The target is a VOC domain-containing protein from the Nitrospinae/Tectomicrobia group: MQLDGIHHLALAQGDIRRAEDFYTRILGGEVVRRIGAEESDRALKRMPQVWVRLGGVTFALNGAAPEPPQGHFVHTALKGRFEDLDAWLAAFRREGVRHFGPYGHGGTNSLSLYFHDPAGYLFEIGMDAGSWERAKAEVRKRGGLFGNPEDTYDIDAWERANRR

The starting design is an 89-residue minibinder: KRRYQRRLKRRARRLLREVRRMARSPLYEEFKRESLTQGFNAANIMASFQRFIDDPDPNLSEEKLEDMEDYLNSVEKVLRWFRKYRRRR

Modelled complex:
Amino acid sequence: MQLDGIHHLALAQGDIRRAEDFYTRILGGEVVRRIGAEESDRALKRMPQVWVRLGGVTFALNGAAPEPPQGHFVHTALKGRFEDLDAWLAAFRREGVRHFGPYGHGGTNSLSLYFHDPAGYLFEIGMDAGSWERAKAEVRKRGGLFGNPEDTYDIDAWERANRR
Amino acid sequence: KRRYQRRLKRRARRLLREVRRMARSPLYEEFKRESLTQGFNAANIMASFQRFIDDPDPNLSEEKLEDMEDYLNSVEKVLRWFRKYRRRR
């Protein structure tokens, strides 16, 4: 038995026109489906939706009220290209997208940008710099932040926190 | 190098106290969401700083000390952003 990847992610957006604009114009996605424009959809009171493909993953963006996770670091990490770092930063600044980074992941060769989509869902763009030395240099150059240099997970601490 | 390592441990002790205070604040969860700093989990920071403070090896490599200093600087920035956020509330 085999799974071949992610078929889609469903995210309640509220305003699907704003979501479509963000996911296509800013993130570079392609609309692959629309629901709610046909008479049959209206007769069945179907929720309006736009489906946007980003790389190999489809986002099913619907008109239900957004419910972004509140107490946890739940997010979608998109794979970006390291050479595009400044282009993403420039786009986020131009478009008024709140963002955080560049962020260096200690013990890895990668760096990241974090942002919210228009509905408040947390996203990451993860980029492989090829080496930790390069990732450090690029993060420092831009006044970015660094995480824990030794590890990102402490199983004993997690077990203590979940013993309840 | 031993002097540098000791200075970083003293700094880690000071910042650890500030992180504990931030973690107890009722504003901390909202701050993390709005500032996109969820990757700076206070429990992980406290555990990491404590391990560094308690490390018995007096001769940690310069690279490890520099990486730890980068982490300390980053946590200090997040703490400053939290204090600013708190003042606005």

A binder loop carrying Leu36 and Phe40 lies across target residues including Phe100, Tyr103 and His116. The binder's fourth helix follows the target loop from Leu145 to Pro149, with Asp67 and Asp70 forming salt bridges to the target's Lys136 and Arg140. All structures and effects on binding here are computed, not measured. Each design makes replacements in the incumbent, the best binder so far.

## Design 1: positions 29 and 38

Lysine in place of Glu29, with glutamate in place of Gln38, is computed to be neutral. Position 29 only grazes target Gly71 with either charge, and Glu38 rests against target Phe73 as the similarly shaped glutamine does. Neither is kept.

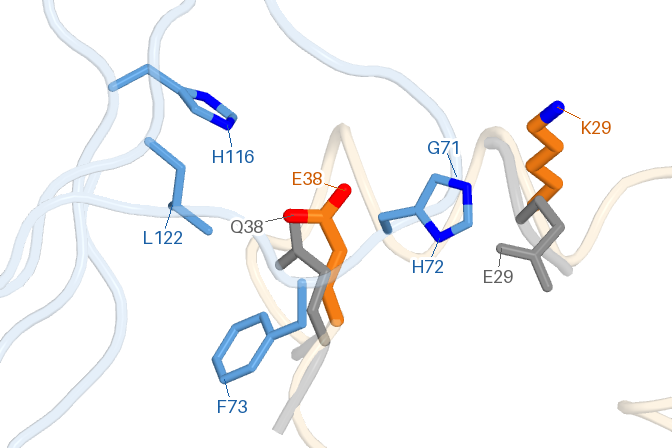
Glu38 and Lys29 near target Gly71, His72 and Phe73, with old side chains gray, new ones orange and target residues blue. Only one of the repeated predictions is pictured each time, with dashes for its possible hydrogen bonds; the text goes by what most predictions agree on, which may be fewer bonds.

## Design 2: position 71

Phenylalanine in place of Tyr71 is expected to make little difference. Both rings lie along target Gly147, Asn148 and Pro149, suggesting that the hydroxyl is dispensable. Tyrosine stays.

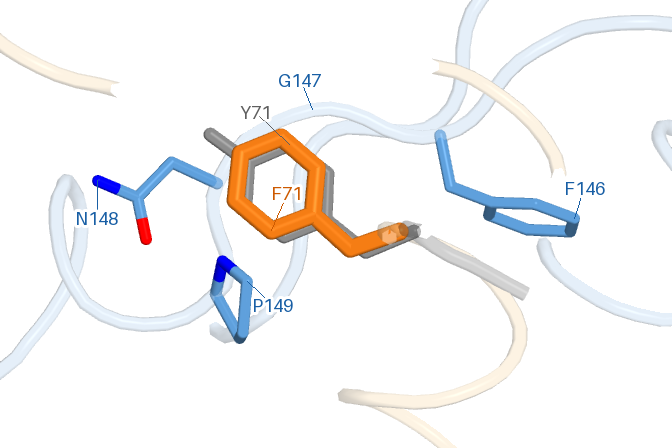
Phenylalanine in place of Tyr71, beside target Gly147, Asn148 and Pro149.

## Design 3: positions 40 and 70

Leucine in place of Phe40 and isoleucine in place of Asp70 are together computed to be strongly unfavorable. No reliable bound arrangement emerges. The pair removes a ring nestled among target Phe100, Tyr103, Leu145 and Phe146, and the charge that pairs with target Arg140; either loss could matter.

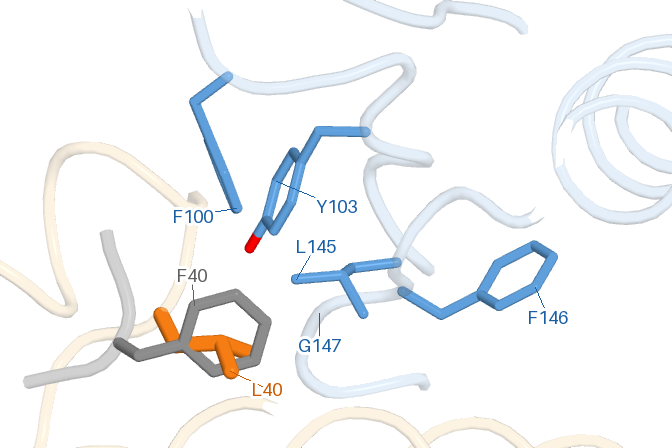
Leucine in place of Phe40, overlaid on the incumbent's pose near target Phe100, Tyr103 and Leu145.

## Design 4: positions 38 and 43

Valine in place of Gln38, with proline in place of Ala43, is expected to help. Position 38 trades target Phe73 for His72 and Tyr114, whose rings plausibly suit a compact nonpolar neighbor. Pro43 brushes target Asn162, where alanine has no steady partner, and may stiffen the third helix. Their shares cannot be separated, and both enter the incumbent.

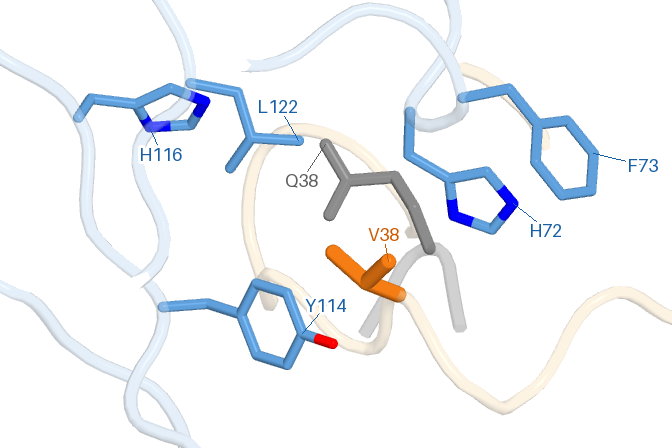
Valine in place of Gln38, among target His72, Phe73 and Tyr114.

## Design 5: positions 43 and 70

Glutamate in place of Pro43, with alanine in place of Asp70, is expected to hurt badly. Again the binder cannot be placed with confidence. Both designs lacking Asp70 fare this way, which implicates its salt bridge to target Arg140, although each carries a second replacement.

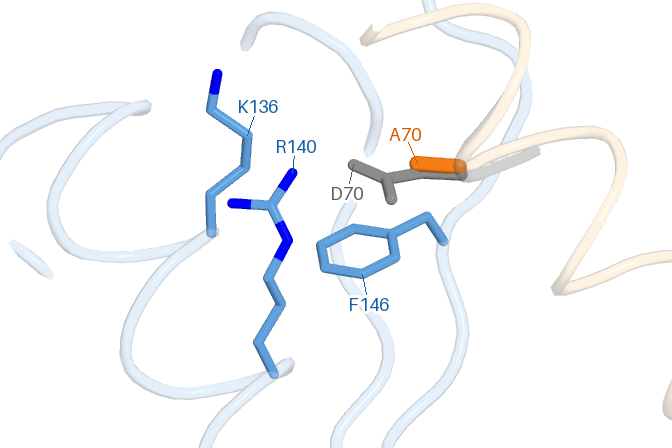
Alanine in place of Asp70, overlaid on the incumbent's pose near target Lys136, Arg140 and Phe146.

## Design 6: position 39

Proline in place of Gly39 is computed to be favorable. Glycine scarcely reaches target Tyr103, whereas proline sits against Phe100, Tyr103 and Tyr114. Its ring probably both fills this aromatic patch and restrains the binder loop. Farther along, binder Pro43 gains a backbone hydrogen bond to target Asn162, and binder Ala47 meets target Trp158. This design becomes the incumbent.

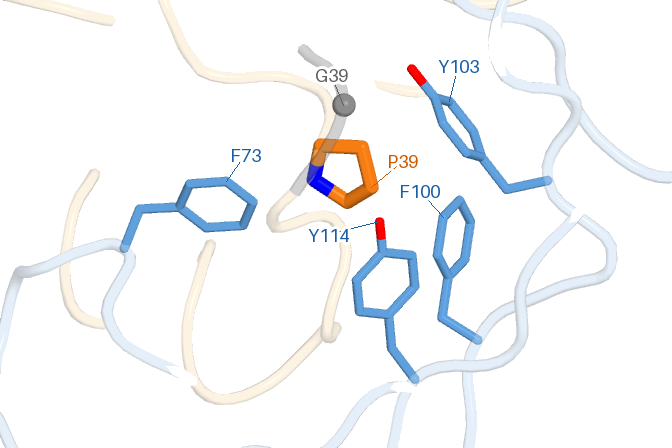
Proline in place of Gly39, with target Phe100, Tyr103 and Tyr114.

## Design 7: position 47

With valine in place of Ala47, the computed effect is negligible. Contact with target Trp158 lapses, as does the backbone bond from binder Pro43, while binder Lys32 gains a hydrogen bond to target His72. These shifts may offset one another, and alanine remains.

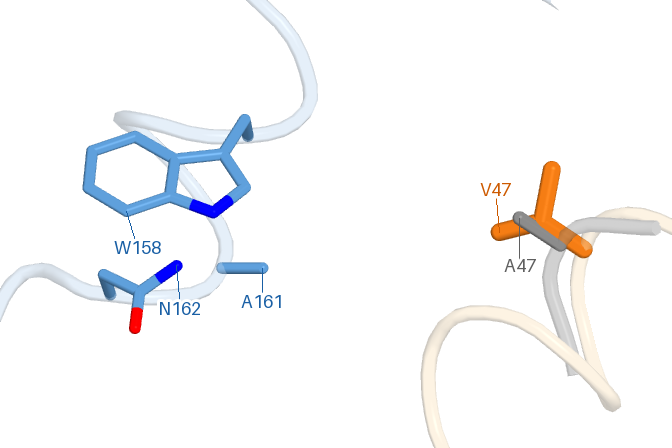
Valine in place of Ala47, near target Trp158, Ala161 and Asn162.

## Design 8: positions 36 and 67

Tyrosine in place of Leu36, with methionine in place of Asp67, is expected to hurt. Tyr36 adds hydrogen bonding to target His116, but Met67 exchanges the hydrogen bond to target Trp132 and salt bridge to Lys136 for simple packing. The binder shifts, and its third helix loses contacts with target Trp158 and Asn162. The new bonds apparently fail to compensate.

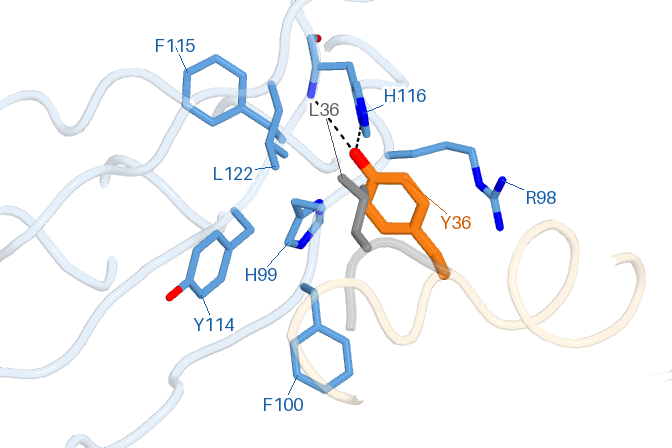
Tyrosine in place of Leu36, beside target Arg98, Phe115 and His116.

## Design 9: position 46

Arginine in place of Met46 is computed to be neutral. A glancing contact with target Asn162 becomes a hydrogen bond, perhaps too exposed to water to add much. The incumbent stands.

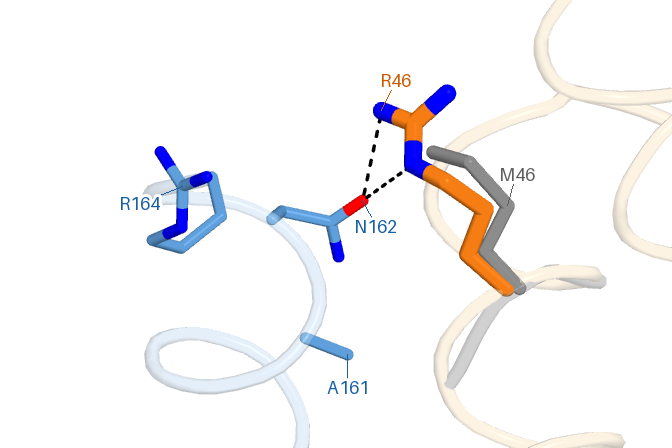
Arginine in place of Met46, near target Ala161 and Asn162.

## Design 10: positions 40 and 44

Tyrosine in place of Phe40, with phenylalanine in place of Asn44, is expected to change little. Tyr40 preserves the ring's packing and adds a hydrogen bond to the backbone of target Phe146. Phe44 gives up a hydrogen bond to target Trp158 to lie against Phe73, Tyr153 and Trp158. The added contacts bring no clear gain, and the pair is set aside.

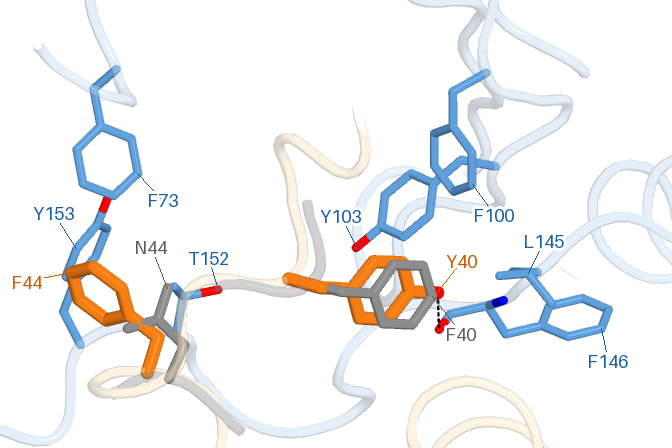
Tyr40 and Phe44 among target Phe73, Phe100, Phe146 and Tyr153.

## Design 11: positions 33, 39 and 74

Glutamine in place of Arg33, lysine in place of Pro39 and glycine in place of Ser74 are computed to be very unfavorable. Position 33 remains marginal, but Lys39 loses target Phe100. Gly74 loses serine's packing and its hydrogen bond to the backbone of target Phe146. Greater flexibility in both loop and helix may compound these losses.

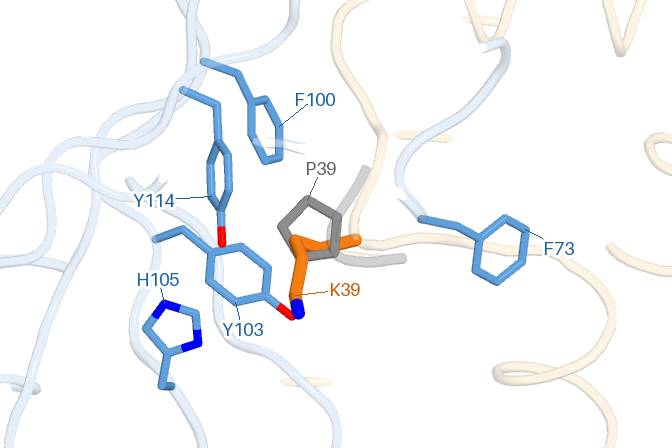
Lysine in place of Pro39, near target Phe100, Tyr103 and Tyr114.

## Design 12: positions 32, 44 and 46

Leucine in place of Lys32, phenylalanine in place of Asn44 and arginine in place of Met46 are expected to help. Leu32 settles against target His72, where lysine has no steady contact. Phe44 swaps the bond to target Trp158 for packing on Tyr153, and Arg46 lies against and hydrogen-bonds to target Asn162. The latter two appeared in neutral designs, so the gain may come from Leu32 or from the combination. All three join the incumbent.

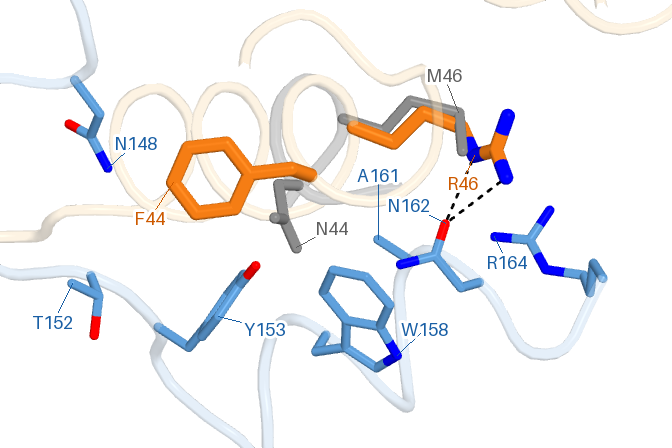
Phe44 and Arg46 near target Tyr153, Trp158 and Asn162.

## Design 13: positions 29, 40 and 46

Arginine in place of Glu29, asparagine in place of Phe40 and methionine in place of Arg46 are computed to be unfavorable. Position 29 has little contact to lose, and Met46 forfeits the bond to target Asn162. Small, polar Asn40 only skims target Phe100, Tyr103 and Leu145. Leaving that hydrophobic patch poorly covered is the likeliest cost.

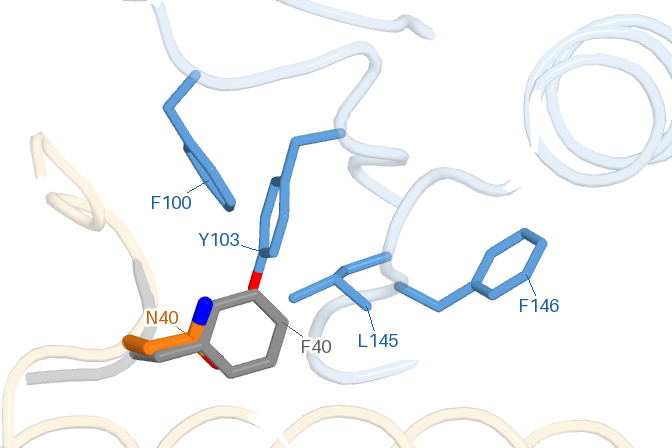
Asparagine in place of Phe40, facing target Phe100, Tyr103 and Leu145.

## Design 14: positions 34 and 36

Lysine in place of Glu34, with tryptophan in place of Leu36, is expected to hurt considerably. The backbone bond from position 34 to target Arg98 survives, though lysine brings a like charge near it. Trp36 loses target His99 and Tyr114, and binder Leu32 and Val38 lose contacts too, suggesting that the indole is too bulky.

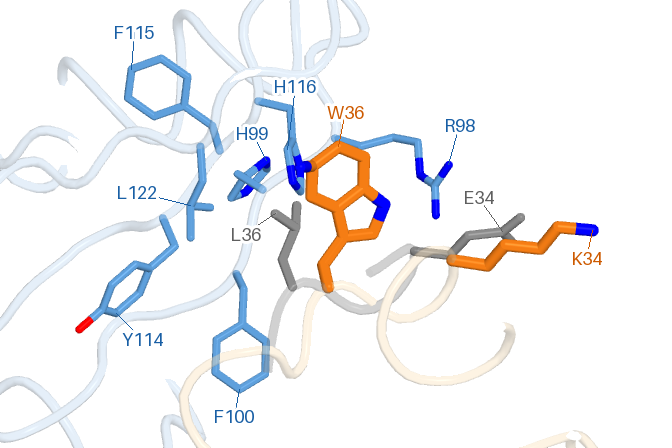
Trp36 and Lys34 near target Arg98, His99 and Tyr114.

## Design 15: positions 38, 39 and 48

Alanine in place of Val38, tyrosine in place of Pro39 and tyrosine in place of Ser48 are computed to be highly unfavorable. Ala38 touches target His72 instead of Tyr114 and Leu122, while Tyr39 trades target Phe100 for His105. Tyr48 reaches target Pro149 but drops the hydrogen bond to Asn148. Any of these could contribute.

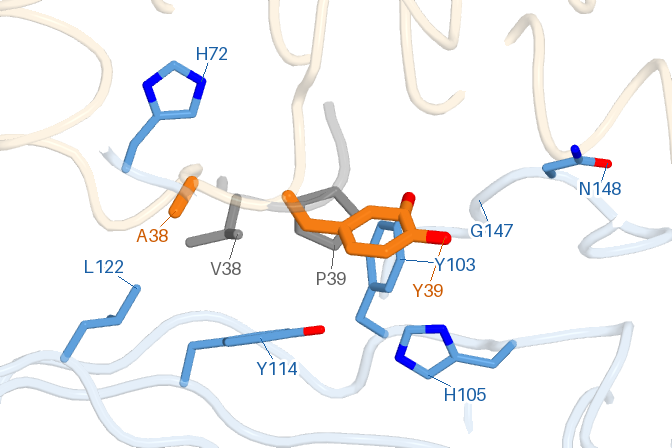
Ala38 and Tyr39 among target His72, Tyr103, His105 and Tyr114.

## Design 16: positions 40 and 47

Isoleucine in place of Phe40, with valine in place of Ala47, is computed to be about neutral, and neither is kept. Ile40 loses target Phe100 but holds Tyr103 and Leu145, while Val47 here touches target Trp158 and Ala161. A nonaromatic hydrophobe thus seems tolerable at position 40, which casts further suspicion on the loss of Asp70 in Design 3.

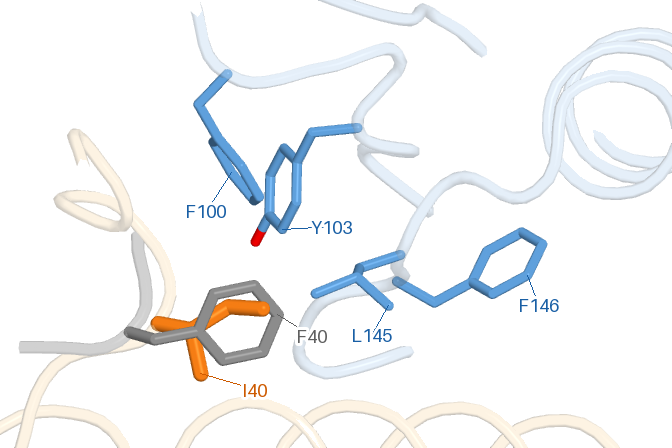
Isoleucine in place of Phe40, beside target Phe100, Tyr103 and Leu145.

## Design 17: positions 43 and 67

Glutamate in place of Pro43, with tyrosine in place of Asp67, is expected to hurt severely. Glu43 loses target Trp158 and Asn162, and binder Arg46 and Ala47 also lose contacts there. Tyr67 still hydrogen-bonds to target Trp132 but cannot form the salt bridge to Lys136. Both ends of the interface are disturbed, so the blame cannot be assigned.

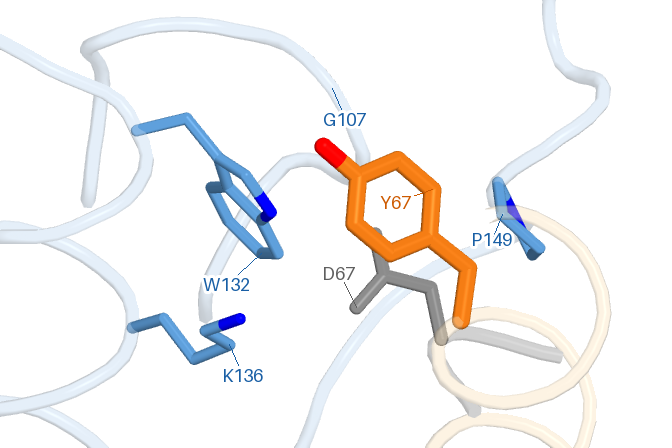
Tyrosine in place of Asp67, near target Trp132, Lys136 and Pro149.

## What the target asks of a binder

The best overall is Design 12, with a confidently modelled interface and a far better prediction than the start: KRRYQRRLKRRARRLLREVRRMARSPLYEEFLRESLTVPFNAPFIRASFQRFIDDPDPNLSEEKLEDMEDYLNSVEKVLRWFRKYRRRR

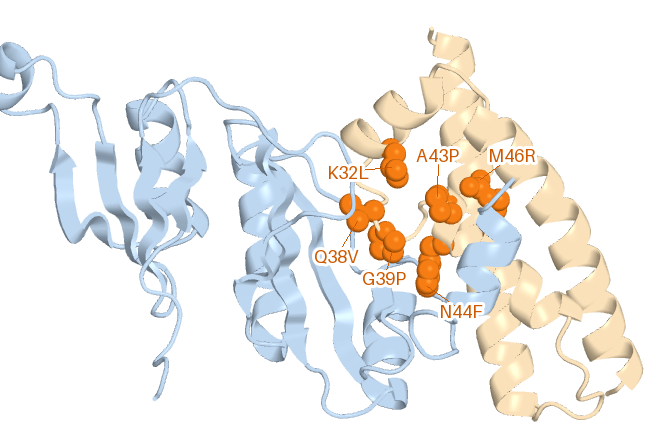
The final complex, with the target pale blue, the binder pale orange and side chains that differ from the start as orange spheres.

The predictions favor a compact, nonpolar binder loop over the target's aromatic surface: Leu36, Val38, Pro39 and a sizable hydrophobe at position 40. Pro39 is the only gain isolated by a single replacement. At the margins, they favor binder Leu32 against target His72, and binder Pro43, Phe44 and Arg46 along target Tyr153, Trp158 and Asn162, though these are supported only in combination.

On the fourth helix, the predictions favor keeping Asp67 and Asp70 opposite target Lys136 and Arg140, a ring at position 71 over target Gly147 to Pro149, and Ser74 bonded to the backbone of target Phe146. Judging from designs with several replacements, the things to avoid are removing either aspartate, large aromatics at position 36, giving up either proline, and a small polar residue at position 40.